# Antibody variants against a putative bacterial excinuclease ABC, C subunit

Target sequence: MPRRCATRNDLMKPGYVYIMTNKNNTTLYVGVTSDLERRVKEHKSKKDPKSFTARYNLNKLVYHEAHQMIGDAIAREKQLKAGNRAKKMALIESINPEWQDLIIGDE

Starting antibody Fv, with the heavy chain (HC) and light chain (LC) each numbered sequentially: VH: QVQLVQSGAEVKKPGSSVKVSCKASGGTSILSLMHWVRQAPGQGLEWIGRINLNSGRTNYNQKFKGRATITADKSTSTAYMELSSLRSEDTAVYYCARISNLRGGALAYWGQGTLVTVSS VL: QIQLTQSPSSLSASVGDRVTITCSASSSINIVYWYQQKPGKAPKAWIYYNKMLQSGVPSRFSGSGSGTDYTLTISSLQPEDFATYYCQQTTKYSSTFGGGTKVEIK

All structures and binding outcomes here are computer predictions, not measurements.

## The HC loops around target Ile95 and Glu98

What happens when HC asparagine 52 changes to threonine and HC asparagine 101 to lysine?

Predicted binding is unchanged, so the starting design remains the parent sequence, the one on which edits are made. In CDR-H2, Thr52 rests against target Glu98 but loses asparagine's hydrogen bonds to Glu98 and Gln100. In CDR-H3, Lys101 keeps a backbone hydrogen bond to target Glu107, adding contact with Ile95 and a salt bridge to Asp106. LC Thr90 also leaves target Ser94, and the gains and losses may cancel.

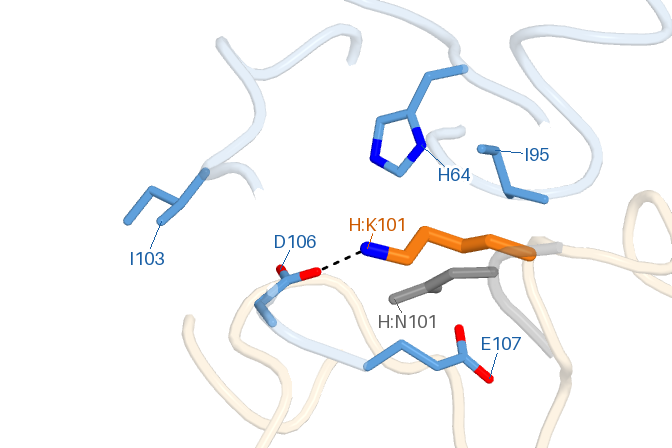
HC asparagine 101 (gray) to lysine (orange), overlaid near target His64, Ile95, Asp106 and Glu107 (blue). Throughout, dashed lines are the polar contacts of just the one model drawn; the text goes by what most predictions agree on, which may be fewer bonds.

How does a variant fare with HC leucine 33 to phenylalanine, HC serine 100 to isoleucine and HC arginine 103 to tryptophan?

Predicted binding is far weaker. In the parent sequence, HC Leu33 lies against target Ile95 and Pro97, HC Ser100 hydrogen-bonds to target Glu107, and HC Arg103 grazes target Ala66. The variant cannot be placed reliably, so crowding by the rings and loss of the serine hydroxyl are only possible causes.

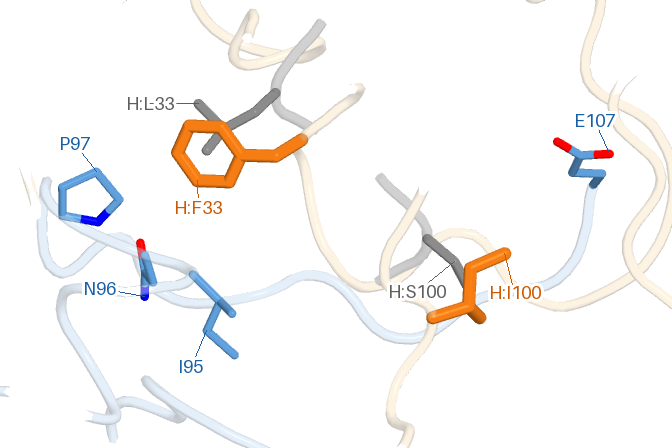
HC leucine 33 to phenylalanine and serine 100 to isoleucine, with target Ile95, Asn96, Pro97 and Glu107.

What follows from HC glycine 105 to tryptophan with LC isoleucine 31 to glycine?

The modelled interaction stays about the same. HC Gly105 only brushes target Ile95, whereas tryptophan covers Tyr63, His64 and Ile95 and hydrogen-bonds to the His64 backbone. Removing the LC Ile31 side chain costs a hydrophobic contact with target Leu91, which may offset that gain.

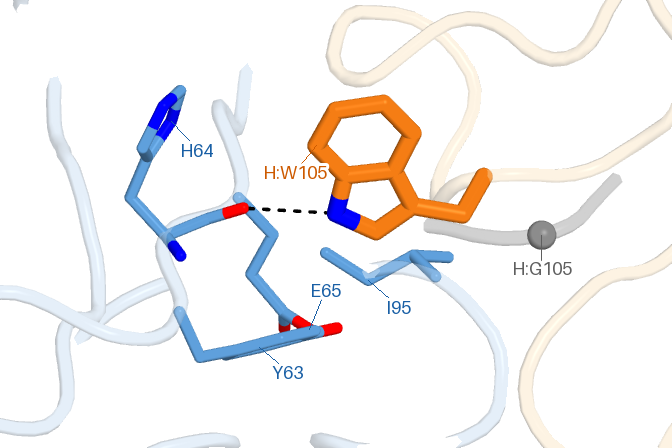
HC glycine 105 to tryptophan, overlaid near target Tyr63, His64, Glu65 and Ile95.

What is the effect of HC serine 55 to asparagine and HC asparagine 101 to isoleucine?

Predicted binding holds level. Either polar side chain at HC 55 hydrogen-bonds to target Glu98. HC Ile101 adds contact with target His64 and Ile95, while LC Thr90 loses target Ser94. The bond from HC 101 to target Glu107 again survives, presumably because it uses the antibody's backbone.

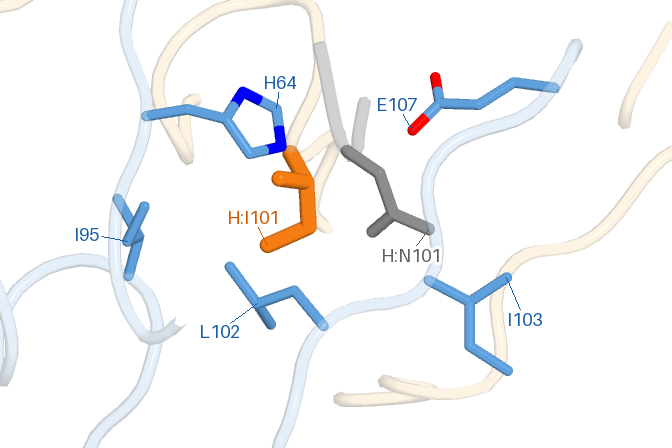
HC asparagine 101 to isoleucine, with target His64, Ile95 and Glu107.

## CDR-H3, the LC loops and the target's helices

Where do HC tyrosine 109 to asparagine and LC asparagine 30 to isoleucine leave the design?

They leave predicted binding unchanged. HC 109 gives up a marginal contact with target Glu107. In CDR-L1, Asn30 meets only target Ala90, while isoleucine also reaches Ala86 and Lys87. Covering more of this helix brings no net benefit here.

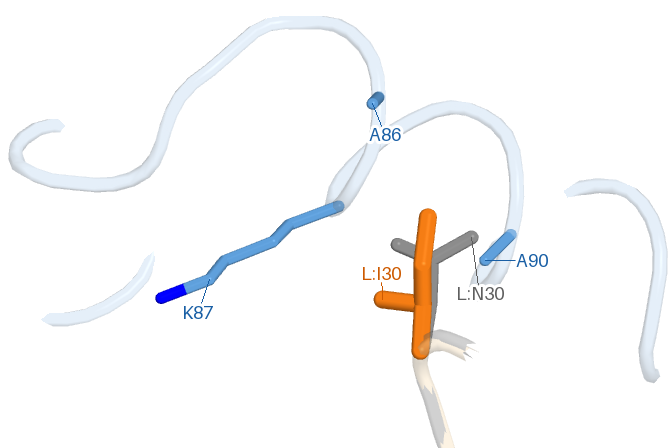
LC asparagine 30 to isoleucine, overlaid near target Ala86, Lys87 and Ala90.

What comes of HC arginine 98 to glycine, HC asparagine 101 to phenylalanine and HC glycine 105 to arginine?

The modelled interaction gets much weaker. Beforehand, HC Arg98 skims target Glu107, HC Asn101 bonds to it through the backbone, and HC Gly105 skims target Ile95. Afterwards, there is no dependable bound arrangement to inspect. Adding one glycine and removing another could reshape CDR-H3, but no single edit can be blamed.

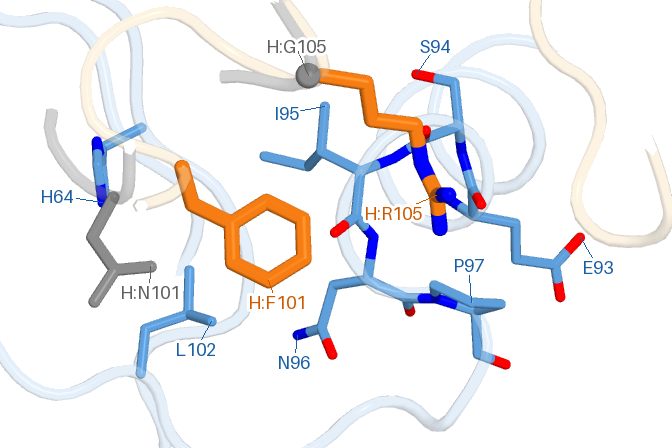
HC asparagine 101 to phenylalanine and glycine 105 to arginine, laid onto the earlier pose near target His64, Ser94 and Ile95.

How do HC serine 32 to proline, HC leucine 102 to asparagine and LC asparagine 30 to tyrosine compare?

Predicted binding is improved, and this variant becomes the parent sequence. LC Tyr30 extends from target Ala90 to Ala86 and Lys87. HC Asn102 settles against target Ala66, where leucine made only glancing contact with His64, Ala66 and Glu107. Neither residue at HC 32 makes a lasting contact, though proline may stiffen CDR-H1. Isoleucine at LC 30 reached the same patch without a net gain, so that coverage alone does not explain the result.

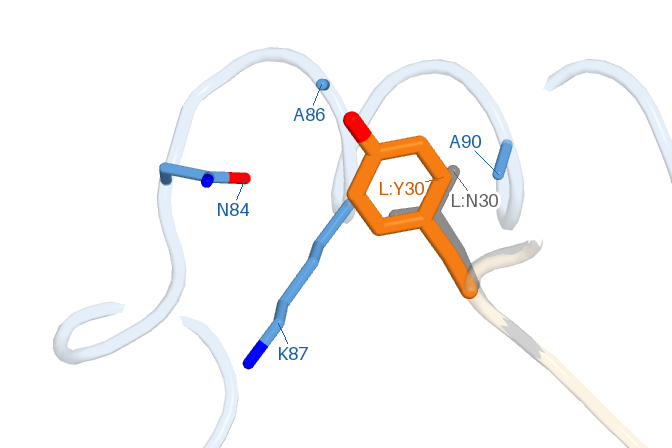
LC asparagine 30 to tyrosine, overlaid near target Asn84, Ala86, Lys87 and Ala90.

What do HC isoleucine 99 to leucine and LC tyrosine 33 to glutamine do?

Predicted binding is much the same. Leucine preserves the hydrophobic contact of HC 99 with target Ile95. Glutamine drops the hydrogen bond from LC Tyr33 to target Ser94, suggesting that this bond contributes little.

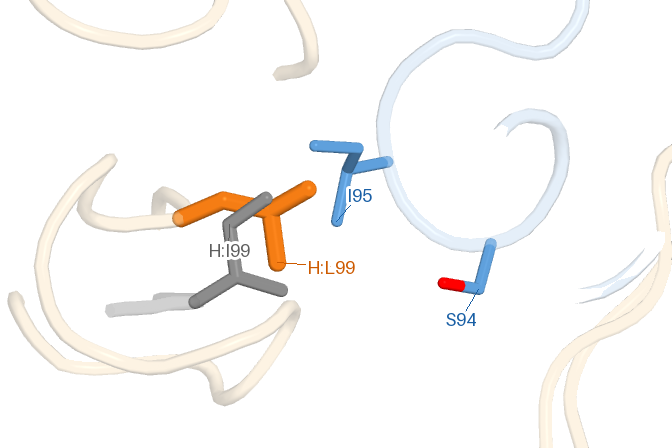
HC isoleucine 99 to leucine, with target Ser94 and Ile95.

What results from HC glycine 104 to phenylalanine, LC tyrosine 49 to glycine and LC lysine 92 to leucine?

Predicted binding is reduced, and the antibody sits differently. In CDR-L2, Tyr49 hydrogen-bonds to target Tyr63 and Glu65 and lies against Glu65, Arg76 and Leu91, whereas glycine merely grazes Ala66. HC Phe104 turns faint contact with target Tyr63 and Ile95 into packing that includes His64, Asn96 and Leu102. LC Leu92 spreads from target Glu93 to Ala90 and Ser94. Losing the tyrosine may outweigh these additions, or the added bulk may displace the antibody.

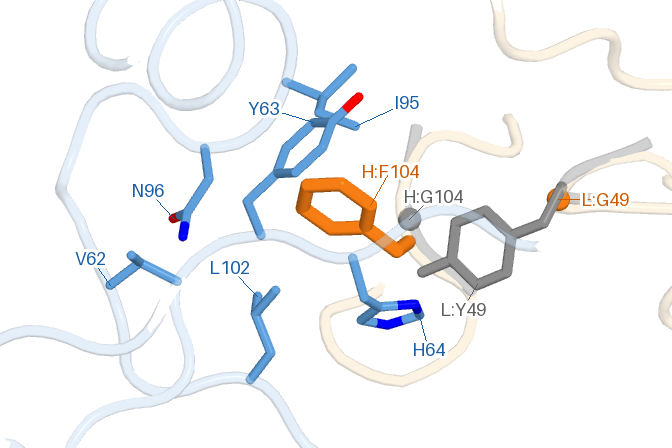
HC glycine 104 to phenylalanine and LC tyrosine 49 to glycine, overlaid near target Tyr63, His64, Ile95 and Leu102.

How does the design respond to LC tyrosine 30 to arginine, LC isoleucine 31 to valine and LC tyrosine 49 to glutamate?

The modelled interaction gets weaker. LC Arg30 leaves the target's Ala90 patch for a salt bridge with Glu65, a hydrogen bond to Tyr63 and contact with Leu91. LC Val31 loses target Ala90 and Leu91. LC Glu49 bonds to the backbone of target Ala66 but lacks tyrosine's hydrogen bonds and lies against Glu65, where like charges may repel.

The antibody also shifts: HC Asn102 moves from target Ala66 to Gly105 and Glu107, HC Ile99 leaves target Ile95, and LC Tyr33 leaves target Ser94. The cost may therefore be spread across the interface.

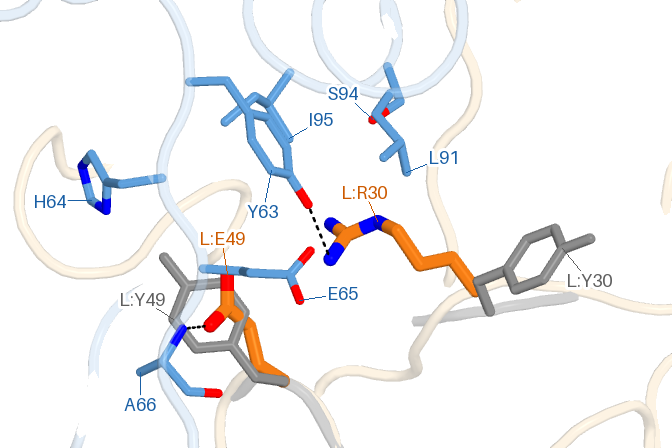
LC tyrosine 30 to arginine and tyrosine 49 to glutamate, overlaid near target Tyr63, Glu65, Ala66 and Leu91.

## CDR-H1, its neighbours and the target's tail

What happens with HC isoleucine 30 to threonine, HC leucine 31 to asparagine and LC tyrosine 30 to aspartate?

Predicted binding is unchanged. HC Thr30 lets go of the target's tail from Leu102 to Gly105, and LC Asp30 keeps only light contact with target Lys87 and Ala90. HC Asn31 swaps packing against target Ile95 for a hydrogen bond to its backbone. That bond may compensate, or the lost contacts may matter little.

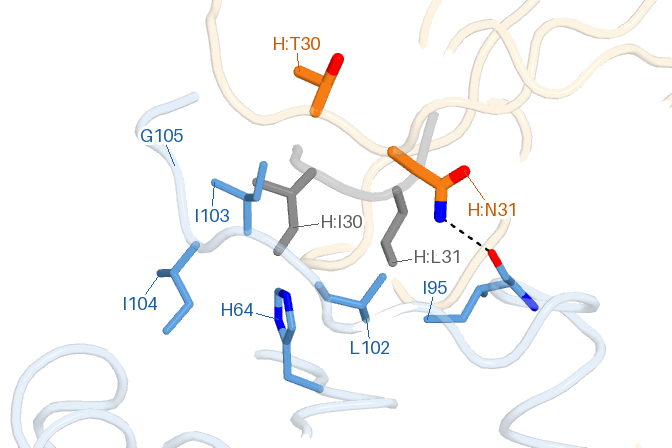
HC isoleucine 30 to threonine and leucine 31 to asparagine, with target Ile95 and Leu102 through Gly105.

What if HC isoleucine 30 to threonine comes instead with LC methionine 52 to arginine and LC threonine 90 to asparagine?

Again, the modelled interaction holds steady. This time HC Thr30 retains target Ile103 through Gly105, losing only Leu102. LC Asn90 touches target Ser94 as threonine did. LC Arg52 replaces a residue with no stable contact and brings positive charge near target Arg76, without an evident net penalty.

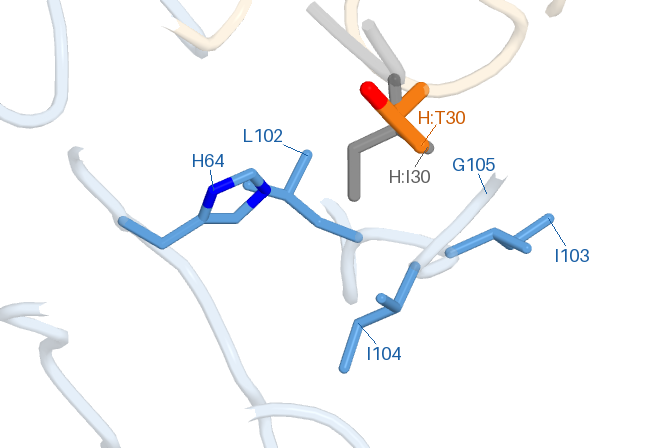
HC isoleucine 30 to threonine, with target His64 and Leu102 through Gly105.

How do HC asparagine 102 to aspartate and LC tyrosine 30 to glutamate fare?

There is no clear change in predicted binding. HC Asp102 still meets target Ala66, and LC Glu30 still spans target Ala86, Lys87 and Ala90, although HC Ile30 loses target Ile103. Both edited sites appear to tolerate an acid, and LC 30 does not seem to need a ring.

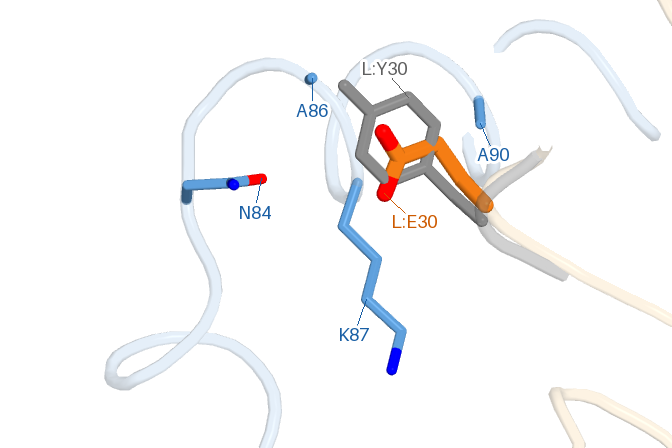
LC tyrosine 30 to glutamate, with target Asn84, Ala86, Lys87 and Ala90.

What is the outcome of HC leucine 33 to asparagine, HC arginine 57 to lysine and HC asparagine 102 to histidine?

Predicted binding stays where it was. HC Asn33 trades contact with target Ile95 and Pro97 for a hydrogen bond to the Ile95 backbone. Target Glu98 keeps its contact with HC 57 and gains a salt bridge from HC Arg50, but loses its bond to HC Ser55. Where HC Asn102 simply touched target Ala66, histidine meets His64 and Glu107 and makes backbone-mediated hydrogen bonds with Ala66, Gly105 and Glu107. These polar bonds may only repay the cost of shedding water and losing other contacts.

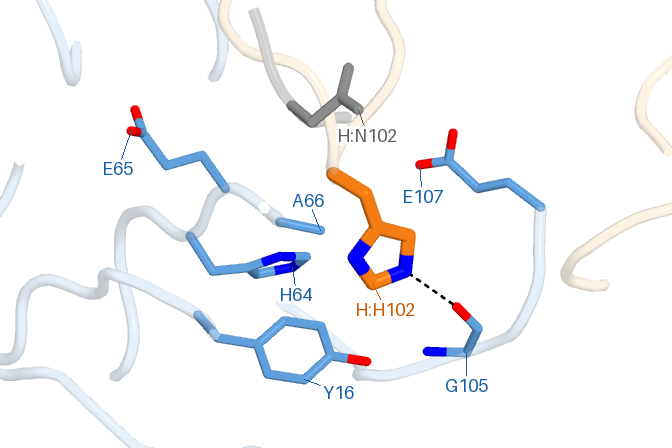
HC asparagine 102 to histidine, with target His64, Ala66, Gly105 and Glu107.

What follows from HC threonine 28 to asparagine, HC isoleucine 30 to threonine and HC isoleucine 99 to tyrosine?

Predicted binding is stronger, making this the new parent sequence. HC Tyr99 keeps the contact with target Ile95 and adds a hydrogen bond to the Ser94 backbone. HC Thr30 touches target His64 and Ile103 in place of the longer stretch of tail, while HC 28 still only brushes target Asp106 and Glu107. LC Tyr49 gains target Gln79, Leu80 and Lys87 but loses its bond to Tyr63. Since earlier HC Thr30 variants were neutral, HC Tyr99 is a plausible contributor, though it is not tested alone.

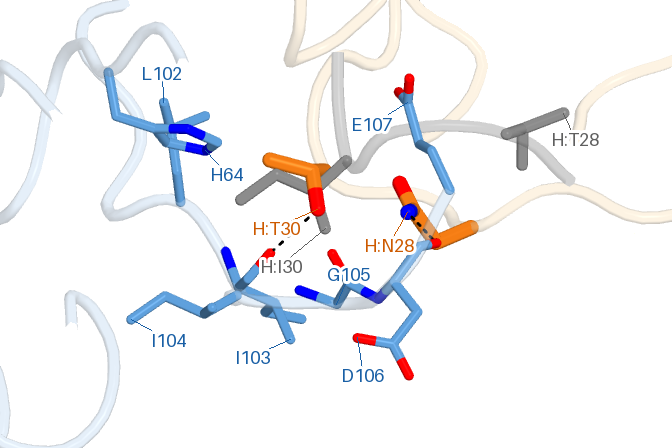
HC isoleucine 30 to threonine and threonine 28 to asparagine, with target His64 and Leu102 through Glu107.

What comes of HC asparagine 28 back to threonine, together with LC tyrosine 33 to phenylalanine?

The modelled interaction gets stronger, and both edits are kept. HC Thr28 now lies against target Gly105 and pairs backbone to backbone with Asp106. LC Phe33, lacking a hydroxyl, loses the hydrogen bond to target Ser94. HC Val2 and HC Asn102 gain target Glu107, and LC Tyr49 regains its bond to target Tyr63 while leaving Arg76 and Gln79. HC Tyr99 loses its bond to target Ser94, which thus seems dispensable. Because HC Thr28 hardly engaged the tail earlier, its new contacts probably depend on the surrounding edits.

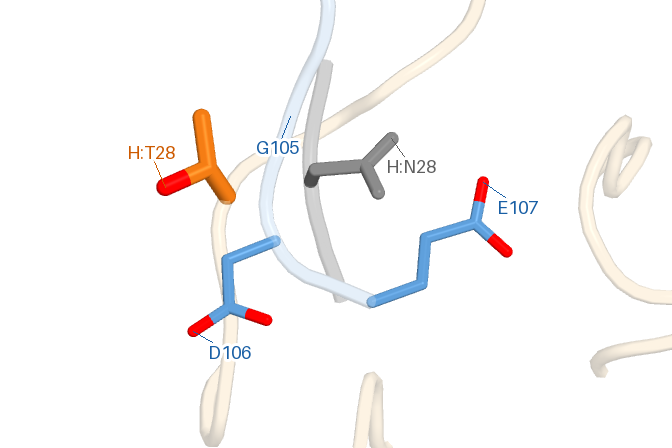
HC asparagine 28 to threonine, with target Gly105, Asp106 and Glu107.

## The whole interface

This last variant is the best overall: VH: QVQLVQSGAEVKKPGSSVKVSCKASGGTSTLPLMHWVRQAPGQGLEWIGRINLNSGRTNYNQKFKGRATITADKSTSTAYMELSSLRSEDTAVYYCARYSNNRGGALAYWGQGTLVTVSS VL: QIQLTQSPSSLSASVGDRVTITCSASSSIYIVFWYQQKPGKAPKAWIYYNKMLQSGVPSRFSGSGSGTDYTLTISSLQPEDFATYYCQQTTKYSSTFGGGTKVEIK

It differs from the start by HC Thr30, Pro32, Tyr99 and Asn102, and LC Tyr30 and Phe33. Its predicted binding is far stronger than the start's, with moderate confidence in the modelled interface.

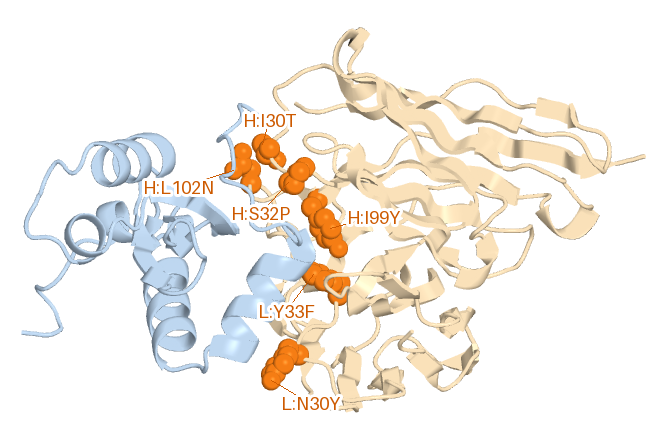
The final complex, with the target pale blue, the antibody pale orange and side chains that differ from the start as orange spheres.

The predictions favor nonpolar or aromatic side chains around target Ile95, supplied by HC Leu31, Leu33 and Tyr99, although asparagine bonding to the target backbone is tolerated at HC 31 or 33. Polar partners serve the target's loops: HC Asn52, Asn54, Ser55 and Arg57 at target Glu98 and Gln100, the hydroxyl-bearing HC Ser100 and Tyr109 at target Glu107, and the HC Thr28 backbone at target Asp106.

On the LC, they favor Tyr49, which can both pack and hydrogen-bond beside target Tyr63, and hydrophobic Ile31 against target Ala90 and Leu91. LC 30 and HC 102 accept varied chemistry, and hydrogen bonds to target Ser94 appear optional.

The predictions disfavor the variants that replace LC Tyr49, combine bulky hydrophobic residues at HC 33, 100 and 103, or pair glycine at HC 98 with large residues at HC 101 and 105. Since every variant combines edits, these preferences are inferences, and added contacts often leave predicted binding no stronger.